Reshaping a nanobody against an Activator of Hsp90 ATPase homologue domain

The binder covered a surface of helices, strands and loops on a Bacteroidota protein containing an Activator of Hsp90 ATPase homologue 1/2-like C-terminal domain. That surface mixed aromatic and aliphatic side chains with acidic ones. All structures and outcomes here were computed, and none was measured.

Target: MEAVSFFPKLCTNTSAMTIEKTIEINTAPAKVWRVFTDPAVTKEMGGEYVSGWEPGSSFGWKGPDGNMYSNGVILELIPEQLLKHSLLEVQDPEILLSVITYQLIPHQDATLLAAKEELNYEVTEEQLRDAIEGWEIALRAVKDLAEKI

Starting nanobody: QVQLQESGGGLVQAGGSLRLSCAASGHTKFIDTMGWFRQAPGKEREFVGAIEWRGGSTSYADSVKDRFTISRDNAKNTVYLEMNNLKPEDTAVYYCAALLMLRSGISVIFSLEYWGQGTQVTVSS

Here is the predicted structure of the unmutated complex.
């Protein structure tokens, strides 16, 4: 259960806060893509992304207990290149929390994975630092997994 | 990355007590749940109990309910398993596990599972 210290506000405007992080992953985009799409790969993280894998389909993380911990919709999908999806409030899917864009950019024999999150709610400076740290750890986990498959 | 170190295992007589500890280090701010599992020789690993890190809510397997207690010390990033009235069937390797929820603010990006190396508990009759 998420902490109640985050109280999202409804927002009709573009988010004022954007988090951008890039990591170099020493393998091909196809393998990086599998970390998002292949449950046989994600089982080492203890869960899987569940989606119809096309624009308009649902998208979310299912944890090891079988519960869905995030809720969203795929906005744009180009296999092995681009995954853009929304994150919606779990108990009220009319409320947009953020939009996440993953870009996989080939770079020699490696892949640059660029993650961008456009927040649709206000956060404190501490909450922003925590979100940035979460992304850093998440991208490193993707890197480590992609490089060993 | 999180590292889990169990301690406190050993040999104890039936009816006795032991306290297991599991210290977490690394990226511990994202820990959502910590818990204990055990594996007896020739058997599958089974759930013993767990504690939610923020709220402190606990859950237990029926076989240990009312004999085992899980607690935590958030300042030390440590979970404890207090085992009372031990029985020979409690003999097993006890594993600490941690579930991390990686968040970008409110929403979960994905989760990660980490496991300790285990500590042996042997209950003699």
């Amino acid at each position: 259960m998420e902490a109640v210290s985050f109280f999202p506000k409804l927002c009709t405007n573009t988010s004022a806060m954007t988090i951008e992080k890039t990591i170099e992953i020493n393998t091909a985009p196809a393998k990086v893509w599998r970390v998002f799409t292949d449950p046989a790969v994600t089982k080492e993280m203890g869960g899987e992304y569940v989606s119809g894998w096309e624009p308009g389909s649902s998208f979310g993380w299912k944890g090891p207990d079988g519960n869905m911990y995030s809720n969203g919709v795929i906005l744009e999908l180009i296999p092995e290149q681009l995954l853009k999806h929304s994150l919606l409030e779990v108990q009220d899917p009319e409320i947009l929390l953020s939009v996440i864009t993953y870009q996989l950019i080939p770079h020699q024999d490696a892949t640059l994975l660029a993650a961008k999150e456009e927040l649709n709610y206000e956060v404190t400076e501490e909450q922003l630092r925590d979100a940035i740290e979460g992304w850093e750890i998440a991208l490193r986990a993707v890197k480590d997994l992609a490089e060993k498959i | 990355q999180v590292q889990l170190q169990e301690s406190g295992g050993g040999l104890v007589q039936a009816g006795g007590s032991l306290r297991l500890s599991c210290a977490a280090s690394g990226h511990t701010k994202f820990i959502d749940t910590m818990g204990w599992f055990r594996q007896a020789p020739g058997k599958e690993r089974e759930f013993v109990g767990a504690i939610e890190w923020r709220g402190g809510s606990t859950s237990y397997a029926d076989s240990v309910k009312d004999r085992f207690t899980i607690s935590r010390d958030n300042a030390k990033n440590t979970v404890y398993l207090e085992m009372n009235n031990l029985k020979p069937e409690d003999t097993a390797v006890y594993y600490c596990a941690a579930l991390l929820m990686l968040r970008s603010g409110i929403s979960v990006i994905f989760s990660l599972e980490y496991w300790g190396q285990g500590t042996q508990v042997t209950v003699s009759s």

Numbering runs sequentially along each chain, without an antibody scheme. Each candidate was built from and compared with the reference, the best design so far.

The first replacement, L112M, changed a CDR3 leucine lying against target Met45 and Ala141. The model indicated impaired binding. Methionine kept both partners, so the contacts did not explain the loss.

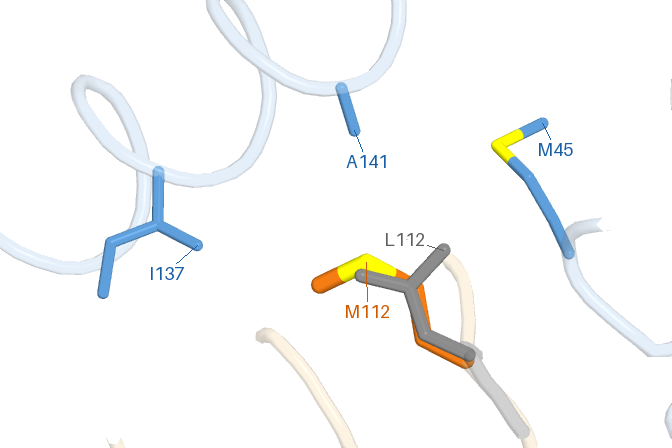
L112M near target Met45, Ile137 and Ala141, with the old side chain gray, the new one orange and target residues blue. Throughout, dashed lines are the polar contacts of just the one model drawn; the discussion ignores those that don't recur across predictions.

Next came F30R, G105S and S107I. In CDR1, Phe30 had covered target Glu133, Gly134 and Ile137; in CDR3, Gly105 grazed target Tyr121 and Ser107 met Leu87. Following these replacements, the binder was expected to bind far less tightly. No reliable pose emerged to show why.

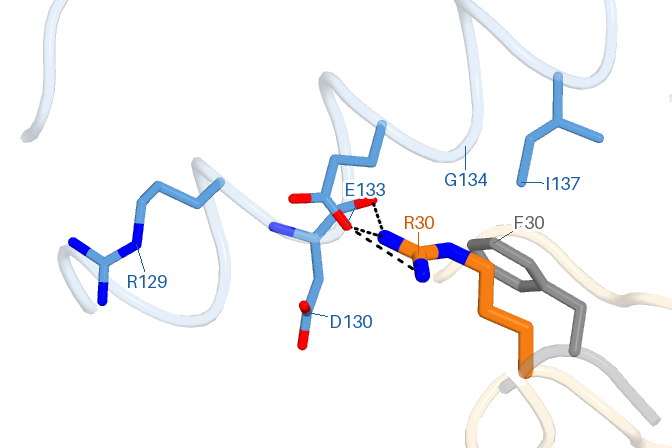
F30R near target Glu133, Gly134 and Ile137.

S111Y replaced a serine hydrogen-bonded to target Trp61. Its predicted binding outperformed the reference. Tyrosine rested against target Trp61 and Tyr69 and bonded to the latter's backbone, probably suiting this aromatic patch through both ring and hydroxyl. It became the reference.

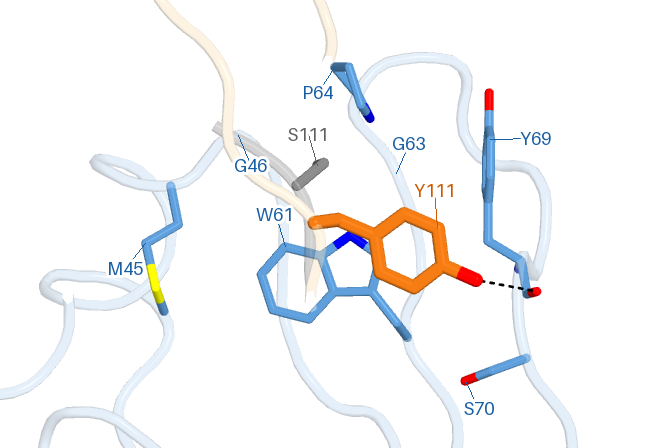
S111Y near target Trp61 and Tyr69.

I106L, I109P, F110S and Y111I altered residues touching, respectively, target Leu97 and Tyr121; Ile100 and Trp135; Met45, Ala138 and Val142; and Trp61 and Tyr69. Swapping them in gave a much weaker predicted binder. The pose shifted, Ser110 made little contact, and hydrogen bonds to target Glu117 and Tyr121 vanished. Stripping out hydrophobic bulk may have unseated the loop.

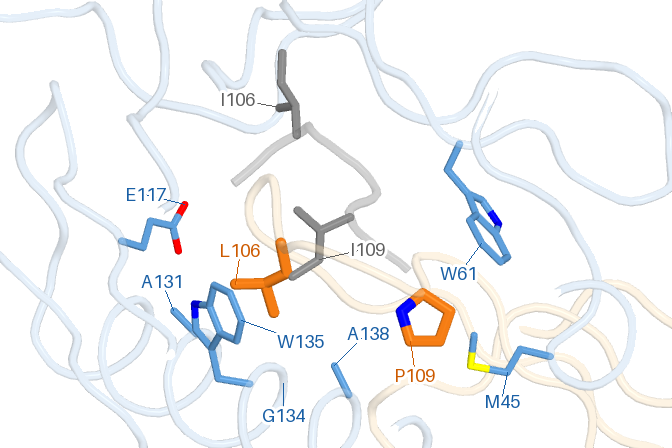
I106L and I109P near target Trp61 and Trp135, with the old binder laid onto the new pose.

Y111F removed only the hydroxyl that bonded to target Tyr69's backbone. Predicted affinity decreased. The ring still met target Trp61 and Tyr69, suggesting that the hydrogen bond mattered in this setting.

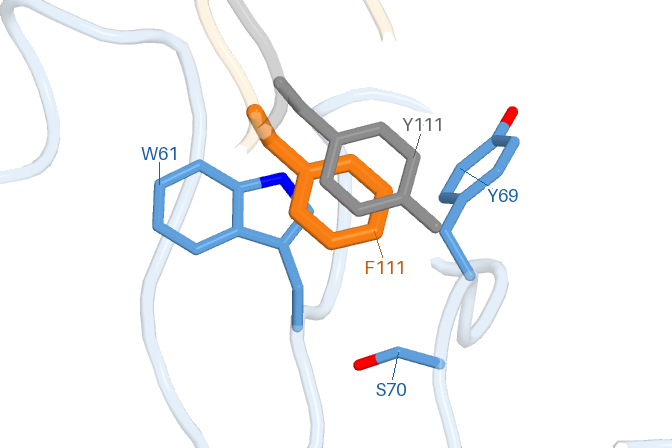
Y111F near target Trp61, Tyr69 and Ser70.

K29R, G55D and F110M changed a lysine paired with target Asp130 and Glu133, a CDR2 glycine without steady contact, and the phenylalanine against target Met45, Ala138 and Val142. Modelled binding was greatly impaired. Arg29 kept the salt bridges, but Met110 lost target Val142 and binder Ser107 lost its bonds to Tyr121. No single cause could be isolated.

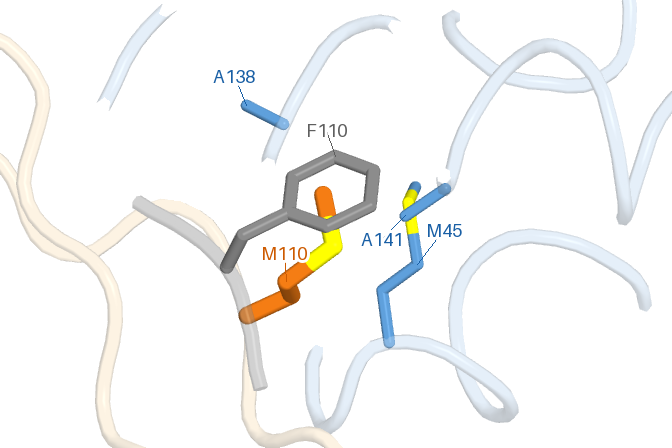
F110M near target Met45, Ala138 and Ala141, with the old binder laid onto the new pose.

I106K, S107L, Y111V and E113Y followed. Ile106 and Ser107 had hydrogen-bonded to target Tyr121, Tyr111 to Tyr69, and Glu113 to Met45. This candidate was expected to bind less tightly. Leu107 gained hydrophobic partners, but Lys106 made little contact and those hydrogen bonds disappeared, perhaps outweighing the gain.

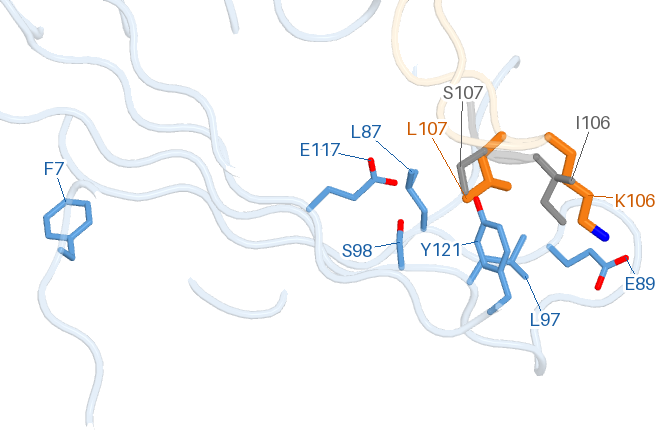
S107L and I106K near target Leu87, Glu89, Leu97 and Tyr121.

G105I enlarged a glycine that only brushed target Tyr121, Val123, Gln127 and Ala131. Its computed binding fell far short of the reference. Isoleucine pressed against those residues, yet binder positions 104, 106 and 107 lost backbone hydrogen bonds to target Tyr121. A branched side chain probably distorted a bend that glycine allowed.

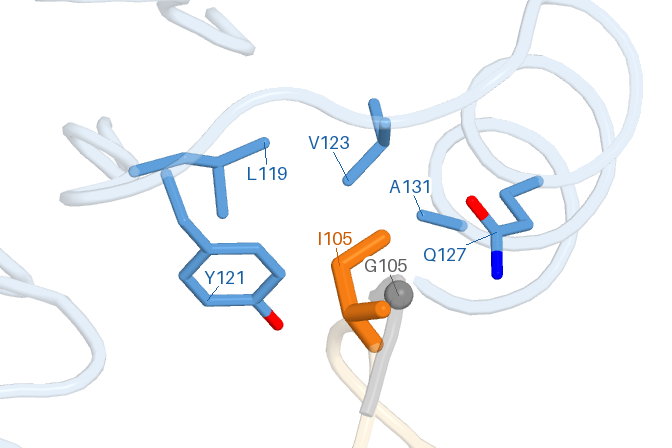
G105I near target Tyr121, Val123, Gln127 and Ala131.

K29R and F110M returned alongside S104R, which replaced a serine bonded to target Glu117 and Tyr121. Swapping these in gave a stronger predicted binder, the new reference. Arg104 formed a salt bridge with target Glu117 and leaned on Leu87, Arg29 kept its acidic partners, and Met110 met Met45 and Val142. The added charge pair plausibly helped, although S104R was never tried alone.

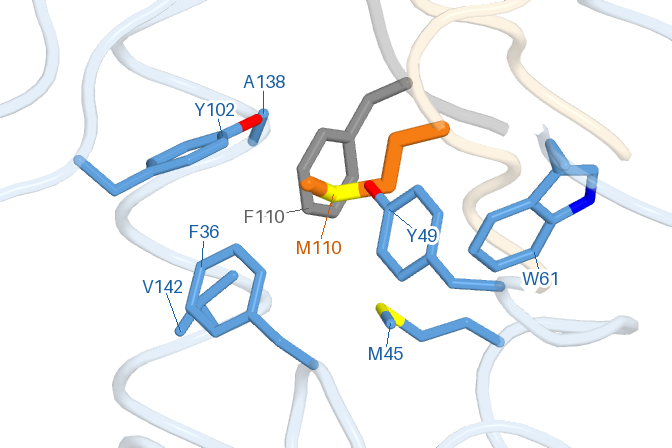
F110M near target Met45, Ala138 and Val142.

S107A, I109F and E113M changed a serine bonded to the backbone of target Leu88 and Val90, an isoleucine among Leu87, Ile100 and Trp135, and a glutamate against Met45 and Gly46. Predicted affinity dropped sharply. Met113 kept its partners, but Ala107 lost the hydrogen bonds, and Phe109 lost target Ile100 and a backbone bond to Tyr49. Either loss may have loosened the loop.

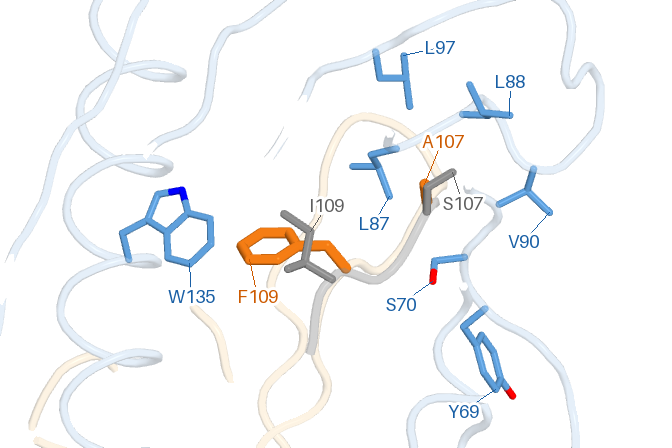
I109F and S107A near target Leu87, Leu88, Val90 and Trp135.

R29D, V108W and I109P altered the arginine paired with target Asp130 and Glu133, a valine whose backbone bonded to Tyr69 and Ser70, and the isoleucine beside Trp135. The model indicated severely impaired binding and gave no trustworthy pose. Aspartate facing acids and proline removing a backbone donor were both plausible liabilities.

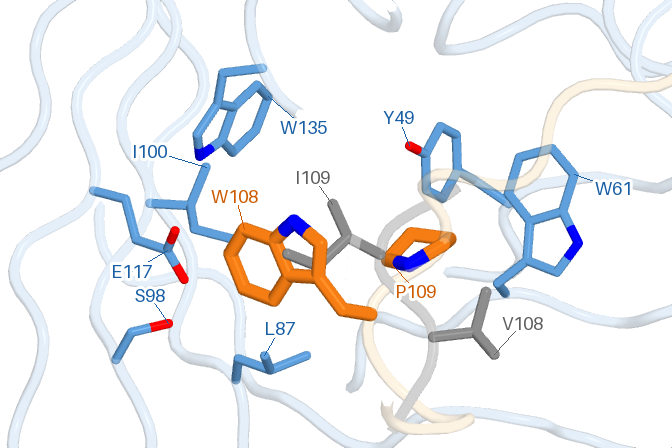
V108W and I109P near target Trp61 and Trp135, with the variant laid onto the earlier pose.

I109P reappeared with Y111F, L112E and Y114N. Tyr111 now lay against target Trp61 and Pro64, Leu112 met Ile137 and Ala138, and Tyr114 grazed Ala141. Far looser binding was expected. The pose was unresolved, though proline or a charge on the hydrophobic helix face could have been responsible.

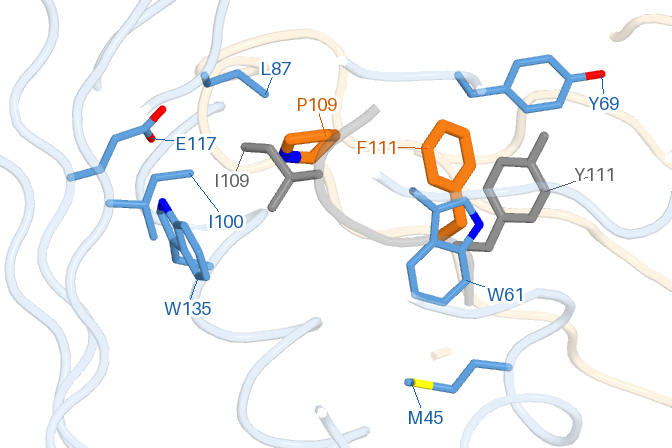
I109P and Y111F near target Trp61, Tyr69 and Trp135, with the variant laid onto the earlier pose.

F30L, I106L and L112Q changed residues touching, respectively, target Glu133 and Ile137, Val90 and Gln91, and Ile137 and Ala138. Predicted binding greatly underperformed the reference. Leu30 lost target Glu133, Leu106 made only glancing contact, and Gln112 met just Met45. Thinner coverage of the helix was a possible cause.

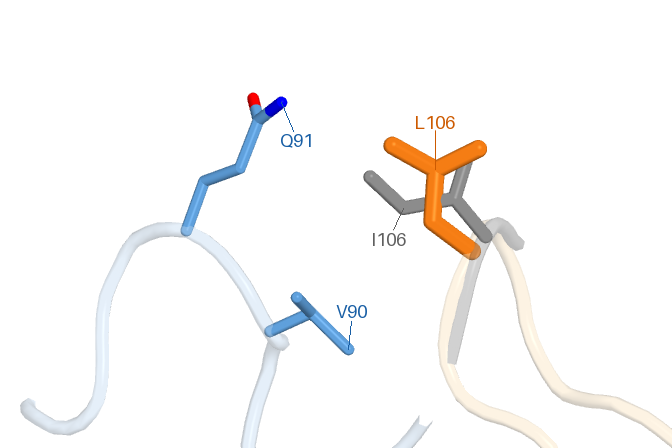
I106L near target Val90 and Gln91.

I106S shrank the isoleucine against target Val90 and Gln91. The modelled variant bound about as well as the reference, which was retained. Serine hydrogen-bonded to target Glu89 and Val90's backbone, apparently compensating for lost hydrophobic contact.

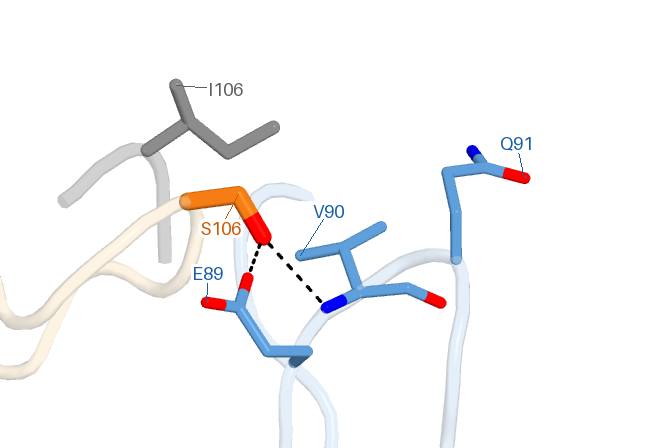
I106S near target Glu89, Val90 and Gln91.

H27L, L102T, V108Y and Y111I replaced a histidine bonded to target Glu133, a leucine against Gly134 and Trp135, and two residues contacting Trp61. Predicted affinity decreased greatly. Without a dependable pose, the cause stayed unclear.

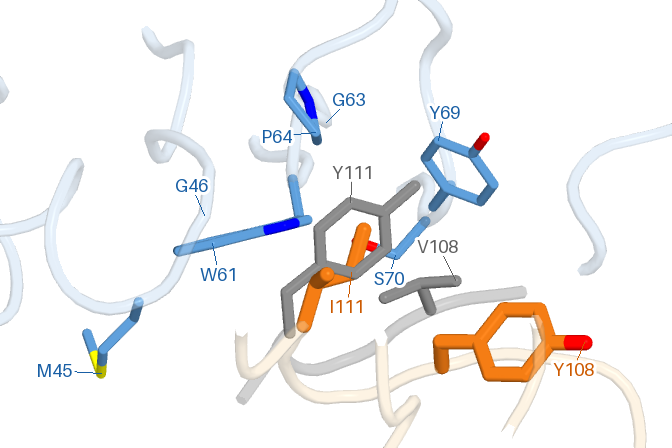
Y111I and V108Y near target Trp61, Pro64 and Tyr69.

V108P changed only the valine that touched target Trp61 and bonded through its backbone to Tyr69 and Ser70. The model indicated greatly impaired binding, with no credible pose. Proline lacks an amide hydrogen and restricts the chain, so it probably disrupted that backbone pairing.

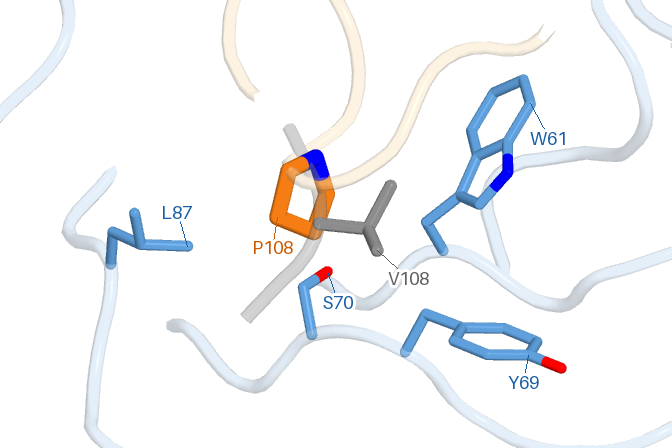
V108P near target Trp61, Tyr69 and Ser70.

R29K, F30R, I106G and S107P altered CDR1 residues at target Asp130, Glu133 and Ile137, and CDR3 residues at the Leu88 to Gln91 stretch. Much weaker binding was expected. No pose was convincing, although losing Phe30's ring and Ser107's hydroxyl could each have contributed.

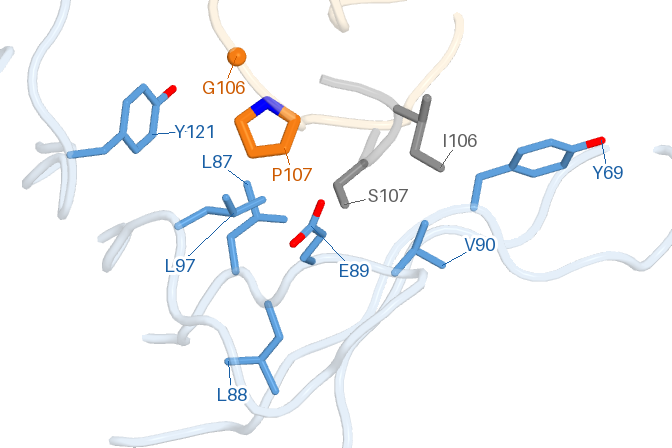
S107P and I106G near target Leu88, Glu89 and Val90, with the variant laid onto the earlier pose.

M101L, I106S, I109M and Y111S changed a methionine without steady contact, the isoleucines at target Val90 and Trp135, and the tyrosine against Trp61. Predicted binding outperformed the reference, and the replacements were kept. Leu101 reached target Tyr69, Ser106 bonded to Glu89, and Met109 met Leu87 and Trp135. The restored Ser111 bonded to target Trp61 and Gly46's backbone. Since I106S alone had been neutral, the gain probably required the others, and the best residue at 111 seemed to depend on its neighbours.

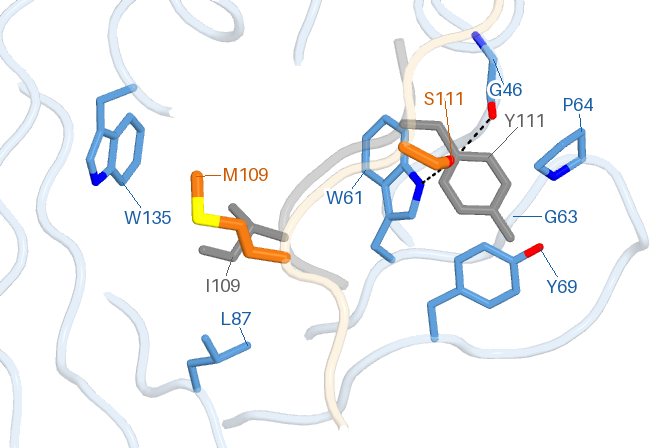
Y111S and I109M near target Gly46, Trp61, Leu87 and Trp135.

That candidate was the best overall, with a confidently modelled interface and far better predicted binding than the start. It carried K29R, M101L, S104R, I106S, I109M and F110M.

Final nanobody: QVQLQESGGGLVQAGGSLRLSCAASGHTRFIDTMGWFRQAPGKEREFVGAIEWRGGSTSYADSVKDRFTISRDNAKNTVYLEMNNLKPEDTAVYYCAALLLLRRGSSVMMSLEYWGQGTQVTVSS

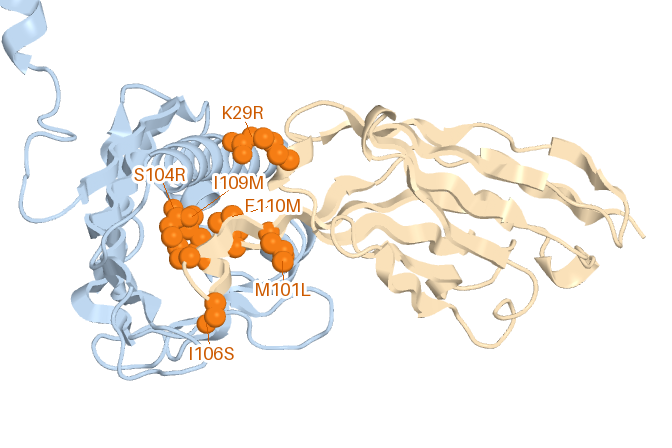
The final complex, with the target pale blue, the binder pale orange and side chains that differ from the start as orange spheres.

For this target, the predictions favored positive residues at binder position 29, facing Asp130 and Glu133, and at 104, facing Glu117. They favored hydrophobic side chains at binder positions 30, 102, 109, 110 and 112, covering the target helix from Gly134 to Ala141 and nearby Met45, Trp61 and Leu87. Serines at binder positions 106 and 107 suited the target's Leu88 to Val90 stretch, while a hydroxyl-bearing residue at 111 suited Trp61 and Tyr69.

The clearest things to avoid were bulk at binder Gly105 and proline at Val108, whose backbone paired with the target. Proline at 109, arginine at 30 and polar residues at 112 also appeared unfavorable, though only in combinations. Added contact did not guarantee better predicted binding when it cost CDR3 its backbone hydrogen bonds.